Q: The target is the Kelch repeat and BTB domain-containing protein from Anaeramoeba ignava.

Target sequence: MKRIYLNENENEKDFIIERKEKQYKFPKLILIMRSELYRGMFLSVTEDTSNKVTDYSELSNKSFQILEYWIYSNQIKKGIKITKEIINELERGIDYFQLNQTNPNLFDLLIKKFNNQNQN

Starting binder: SSEFEELYERLMEADEEEAREILKEMASLPPSDDEFYEGQRLTAIFGLENGFPPRVIKEAIRRQREFLER

Predicted structure:
Amino acid sequence: MKRIYLNENENEKDFIIERKEKQYKFPKLILIMRSELYRGMFLSVTEDTSNKVTDYSELSNKSFQILEYWIYSNQIKKGIKITKEIINELERGIDYFQLNQTNPNLFDLLIKKFNNQNQN
Amino acid sequence: SSEFEELYERLMEADEEEAREILKEMASLPPSDDEFYEGQRLTAIFGLENGFPPRVIKEAIRRQREFLER
């Protein structure tokens, strides 16, 4: 009785996004569920580094927090106020991430929540 | 849901072969109105459909729960 499986390919499970000198680890499986770009990259047998991202450094902390939560949940966290600035910032991030694989996608959720906030 | 929580507790203690069967049970549950559980159900479905090993799917669900509980 000897188990030797201590650290099985941690780098194969996660993709690391760097932003403002911090590293954010995401399960690759979840990224594939959200993004056609990551789905093509991780399910392909070819290496591809086309996911260079400068827009993460241009996102405010709040916009990135919203993006991070949405990646894990496909939702916008309750109680978060959506502003036009957040929508504008994330619209560019959505394009770079190709984050339109889900229904509803992030942009649809942002617009819906923004409109609901303004009715009340 | 209590049904999903029971499956999750079993999943965390399961070996690879048992985990595959538990993930199939999770994937077979009806859609949940609770987005916390619906996200995990969809991860099980997607992972199984795309041939991910059960240990990878289990870890993704664990990470999902850990993040969302904060």

A: The structures and binding changes all come from computational predictions, not measurements.

Q: What's the verdict on the binder mutations E35P/N50E/E59S/R63K?

A: Favourable: predicted binding improves, making this the running best. E50 forms a salt bridge with target R39, which N50 only grazed. K63 keeps the salt bridge to target D14, but its backbone hydrogen bond moves from target K25 to E12. S59 brushes target E12, and binder R55 now pairs with that glutamate. P35 rests on target Q75, as E35 did. Better charge pairing may help, though no mutation can take sole credit.

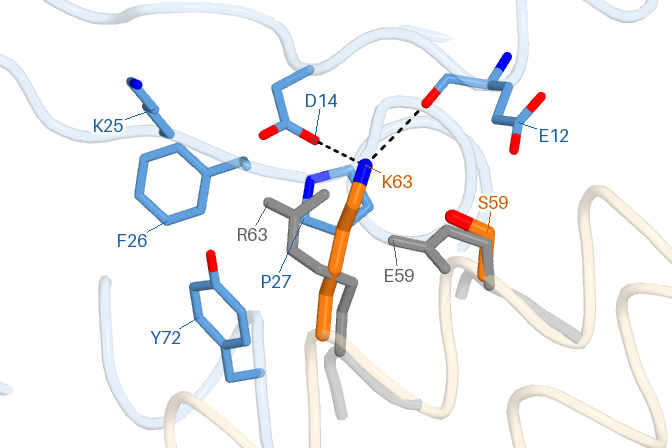
R63K and E59S near target E12, D14 and P27, with old side chains gray, new ones orange and target residues blue. Each close-up shows one of several predicted models, with close polar atoms joined by dashes; the description keeps to bonds found in a majority of the models.

Q: Is binding gained or reduced with F46I?

A: Greatly reduced, the model predicts. F46, on helix 3, packs against target L29, I32 and M33. Isoleucine reaches only M33, suggesting that a shorter, branched side chain cannot cover this hydrophobic patch.

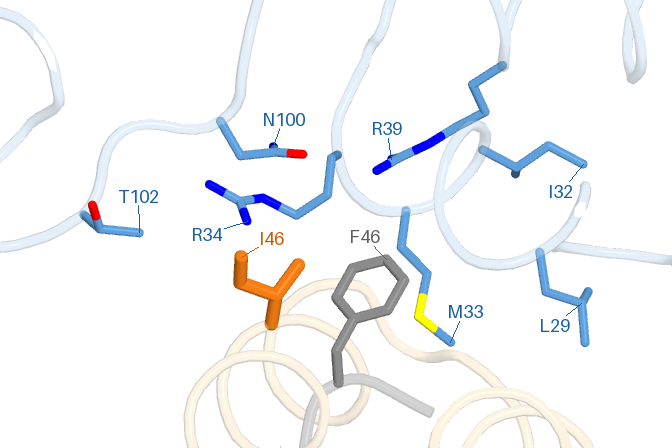
F46I beside target L29, I32 and M33.

Q: Is F52Y/A60G/K63F/L68E an upgrade over the running best?

A: No, it's a large predicted downgrade. Previously, F52 and A60 touched target L29, K63 paired with target D14, and L68 lay against target Y69 and S73. The variant has no reliable docked position, so its contacts can't explain the loss.

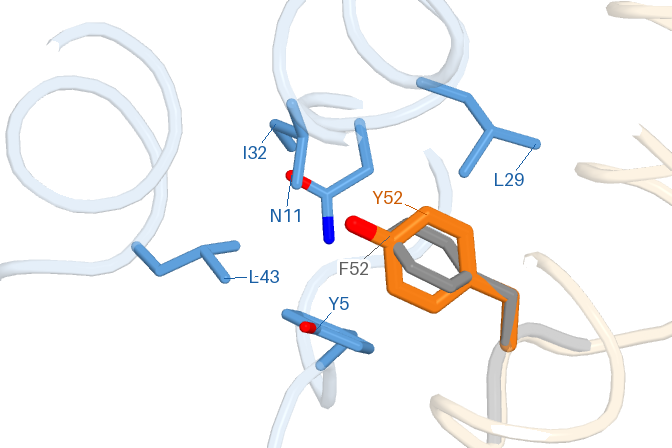
F52Y, overlaid on the earlier pose, near target Y5, L29 and I32.

Q: Does S59M leave binding intact?

A: No, it impairs predicted binding. S59, on helix 4, skims target E12, while methionine finds no lasting partner. Binder I57 gains contact with target L29, so the cause is unclear.

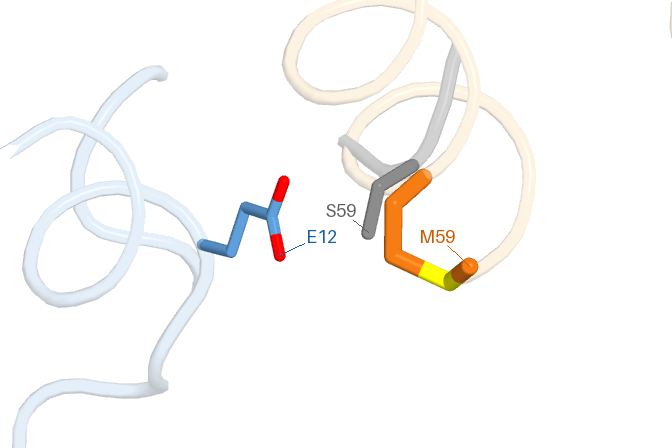
S59M near target E12.

Q: Suppose L42R/G51V/V56L/A60Q were present. Would the binder be poorer?

A: Yes, far poorer in the model. R42 only grazes target N74, where leucine packed. V51, like glycine, brushes target Y5, and L56 extends from target N11 to E12. Q60 spreads from target L29 onto P27 and I30, and binder Q64 loses its hydrogen bond to target Y72's backbone. A long polar side chain may suit that hydrophobic surface poorly, but its effect isn't isolated.

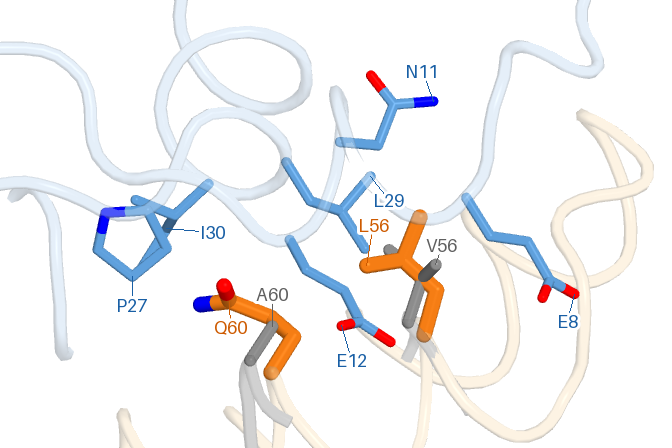
A60Q and V56L near target N11, E12, P27, L29 and I30.

Q: Does E50K strengthen binding?

A: No, predicted binding gets weaker. The salt bridge with target R39 gives way to neighbouring positive charges. This suggests that E50 contributed to the first trial's gain.

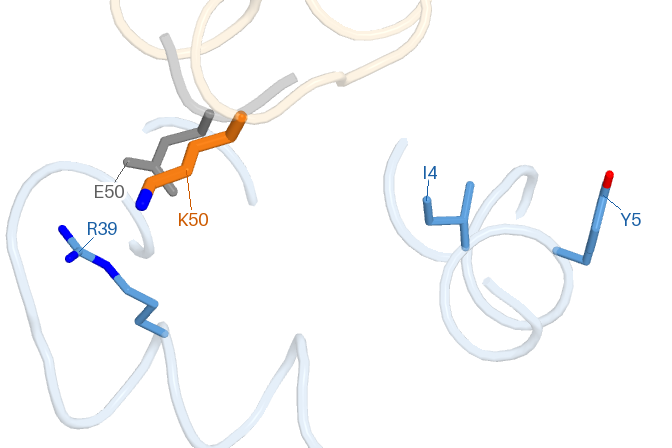
E50K beside target R39.

Q: What's the verdict on E38T/T43F/E49V/L68K?

A: Unfavourable, with much weaker predicted binding. T38 moves from the edge of target Q75 onto T102, F43 presses on target M33 where threonine only brushed, and position 49 stays out of contact. K68 trades leucine's packing on target Y69 and S73 for a backbone hydrogen bond to Y69. Binder P35 and L42 also lose their packing, so the damage may be shared.

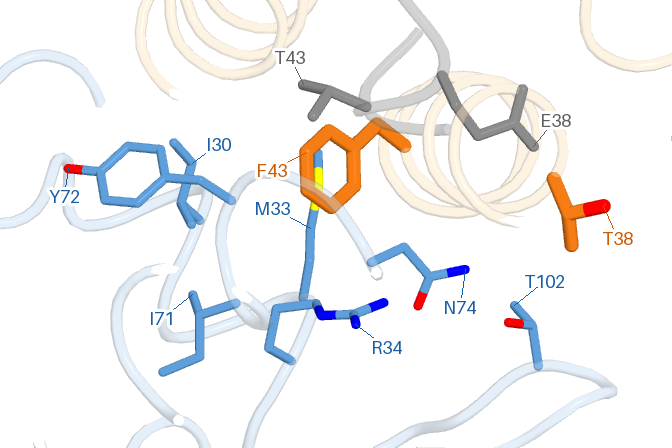
T43F and E38T near target M33, N74 and T102.

Q: Is binding gained or reduced with F46L/F52L/F67V/L68Y?

A: Sharply reduced, by prediction, and the binder shifts. L46 loses target L29 and I32, touching M33 and R34, while L52 keeps L29. V67 abandons phenylalanine's site on target E68, Y69 and Y72 for P27, and Y68 only skims the target tyrosines. Losing aromatic packing at 46 and 67 is a plausible cause.

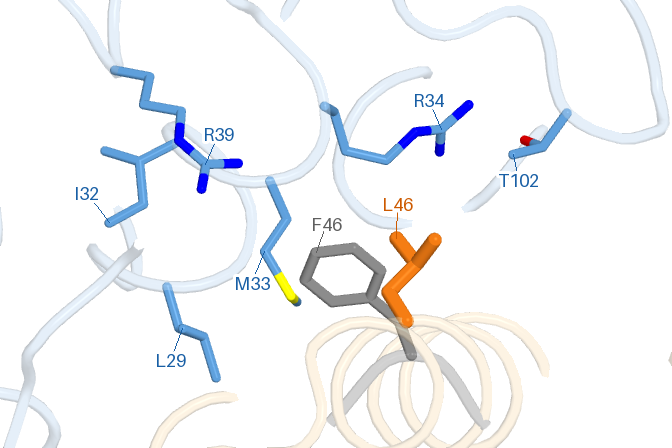
F46L among target L29, I32, M33 and R34.

Q: Is T43R an upgrade over the running best?

A: No, it's a steep predicted downgrade. T43 lightly touches target L29, I30 and M33. Arginine hydrogen-bonds to the backbone of target I71 and Y72, but approaches the positive target R34. Binder Q64 meanwhile loses target I30 and its own bond to Y72. Repulsion and crowding probably outweigh the new bonds.

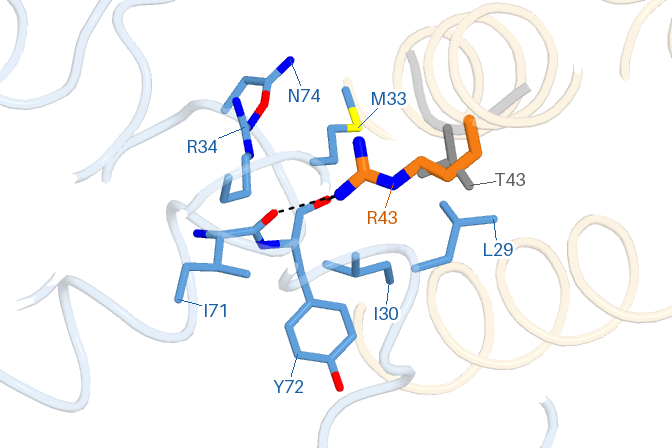
T43R near target M33, R34, I71 and Y72.

Q: Does F46M leave binding intact?

A: No, predicted binding suffers, though less than with isoleucine. Methionine also keeps target M33 and loses L29 and I32. Its flexibility may soften the loss without replacing a flat ring.

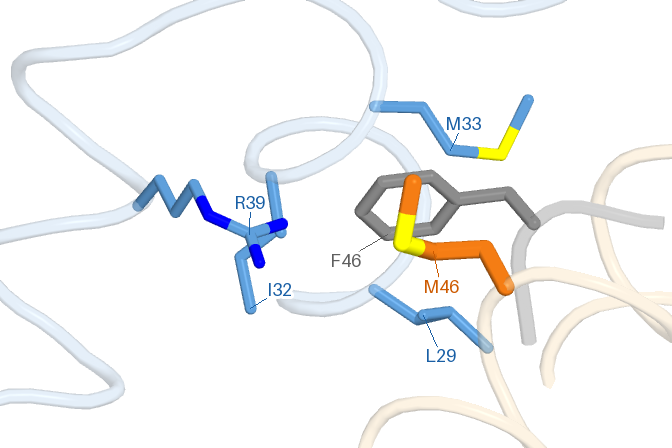
F46M beside target L29, I32 and M33.

Q: Suppose F46W were present. Would the binder be poorer?

A: Yes, much poorer in the model. Tryptophan leaves target L29 and I32 to lie on M33, R34 and T102, and binder Q64 loses its hold on target I30 and Y72. The larger ring seems not to fit, so aromatic character alone isn't enough.

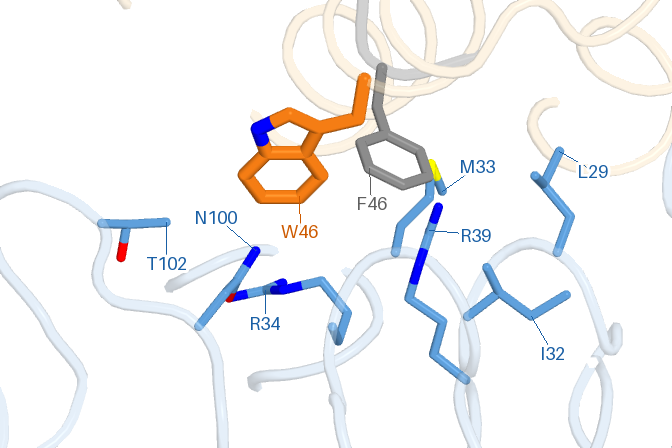
F46W near target M33, R34 and T102.

Q: Does S59D strengthen binding?

A: No, predicted binding stays about the same. Where serine brushed target E12, aspartate sits near the like-charged target D14, and binder K63 loses its bond to the E12 backbone. The contacts don't explain why this is tolerated.

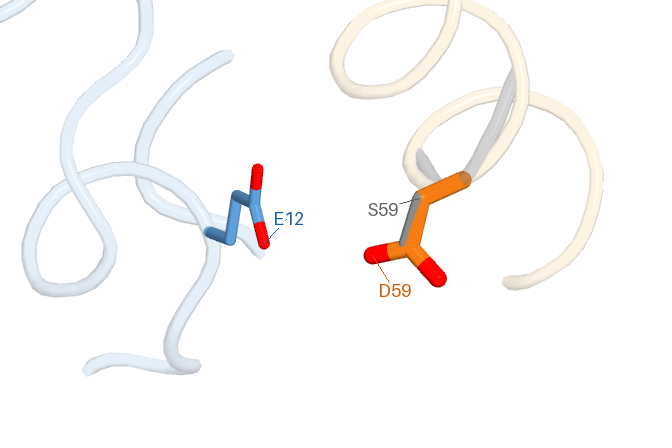
S59D near target E12.

Q: What's the verdict on M26I/F46V/F52K/L68F?

A: Strongly unfavourable for predicted binding, with a shifted pose. Position 26 stays off the target. V46 loses target I32, K52 keeps only a glancing contact with target L29, and F68 leaves target Y69 for S73 and Q75. Binder R55 also loses its salt bridge to target E8. Earlier trials make F46V a suspect, without proving it responsible.

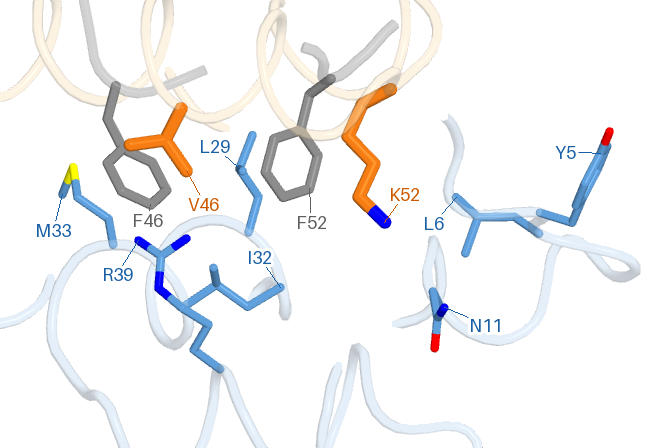
F46V and F52K near target L29, I32 and M33.

Q: Is binding gained or reduced with D34H?

A: Gained, the model predicts, and this becomes the running best. D34, in the loop before helix 3, had no stable partner. Histidine brushes target Q75, and binder L68 adds packing on target Y72. The binder may settle better at this edge, though such small changes leave the reason uncertain.

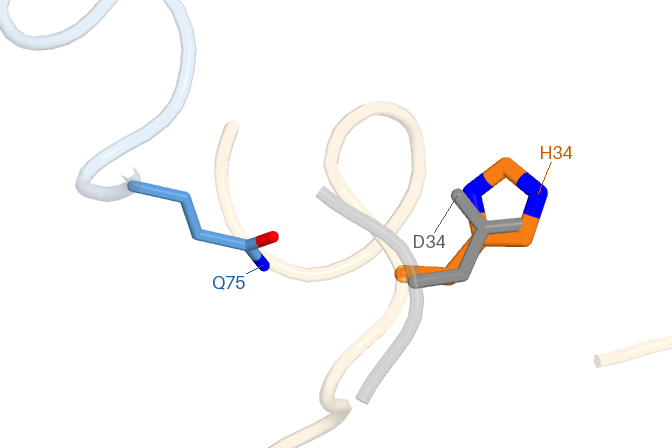
D34H near target Q75.

Q: Is M26I an upgrade over the running best?

A: No, it's a predicted sideways move and isn't kept. Neither side chain on helix 2 engages the target, which suggests M26I mattered little in the earlier combination.

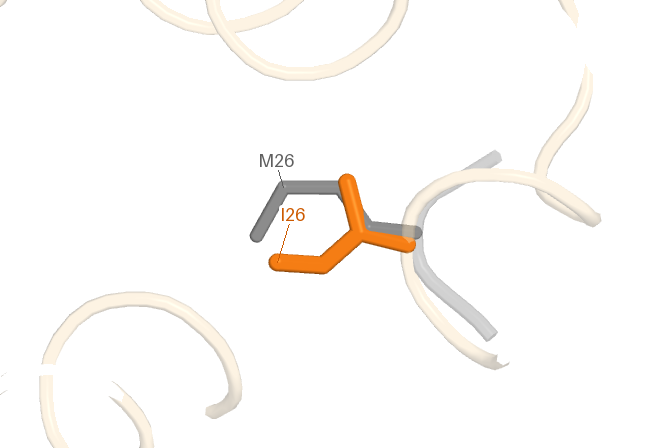
M26I, with no target residue close enough to draw.

Q: Does P35A leave binding intact?

A: No, it weakens predicted binding. Both residues pack on target Q75, so the contacts offer no explanation. Proline's rigidity may help shape the start of helix 3.

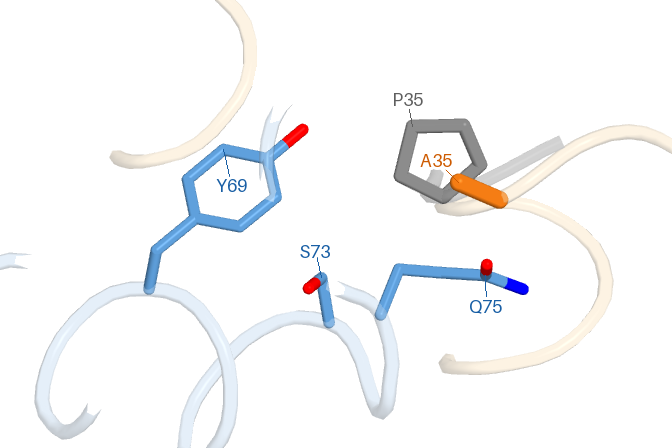
P35A near target Y69, S73 and Q75.

Q: Suppose A60V were present. Would the binder be poorer?

A: No, it's predicted to be about as good, and alanine stays. Valine adds target P27 and I30 to alanine's contact with L29, but binder R55 and K63 lose packing on target E12 and D14, respectively. These changes may cancel.

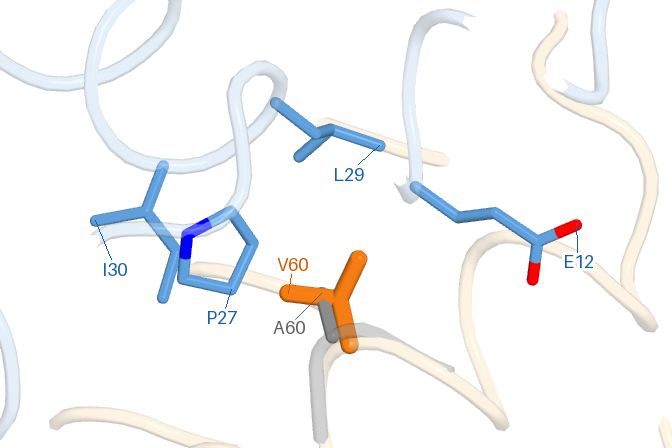
A60V beside target P27, L29 and I30.

Q: Does F52N strengthen binding?

A: No, predicted binding holds about level, so it isn't adopted. This loop residue swaps packing on target Y5 and L29 for a hydrogen bond to target N11, while binder R55 loses its salt bridge to target E8. The new polar contact may compensate, and a ring appears dispensable here.

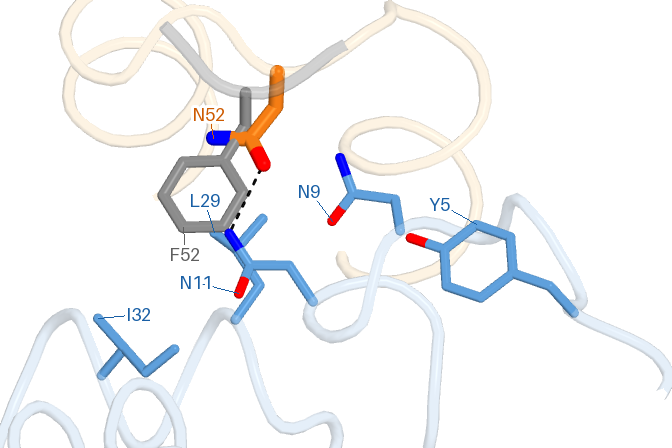
F52N near target Y5, N11 and L29.

Q: Which design is best overall?

A: The one carrying D34H/E35P/N50E/E59S/R63K. It is predicted to bind far better than the starting binder, with a confidently modelled interface.

Final sequence: SSEFEELYERLMEADEEEAREILKEMASLPPSDHPFYEGQRLTAIFGLEEGFPPRVIKSAIRKQREFLER

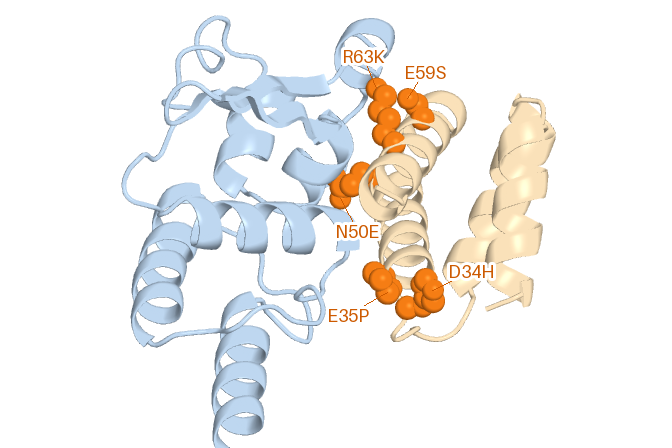
The final complex, with the target pale blue, the binder pale orange and side chains differing from the start as orange spheres.

Q: What does this target want from a binder?

A: Most clearly, the predictions favour phenylalanine at binder position 46, covering target L29, I32 and M33. Smaller, more flexible and larger replacements all fare worse. On helix 4, they support keeping Q64 bonded to target Y72's backbone, with F67 and L68 against target Y69 and Y72, although none of these was mutated alone.

Around that core, they favour complementary charges: binder E50 facing target R39, R55 facing target E8 and E12, and K63 facing target D14. Histidine at 34 and proline at 35 are preferred beside target Q75.

Binder position 52 tolerates asparagine, 59 takes serine or aspartate, and 60 takes alanine or valine. The predictions argue against arginine at 43, lysine at 50, methionine at 59, and bulky changes that pull Q64 off the target.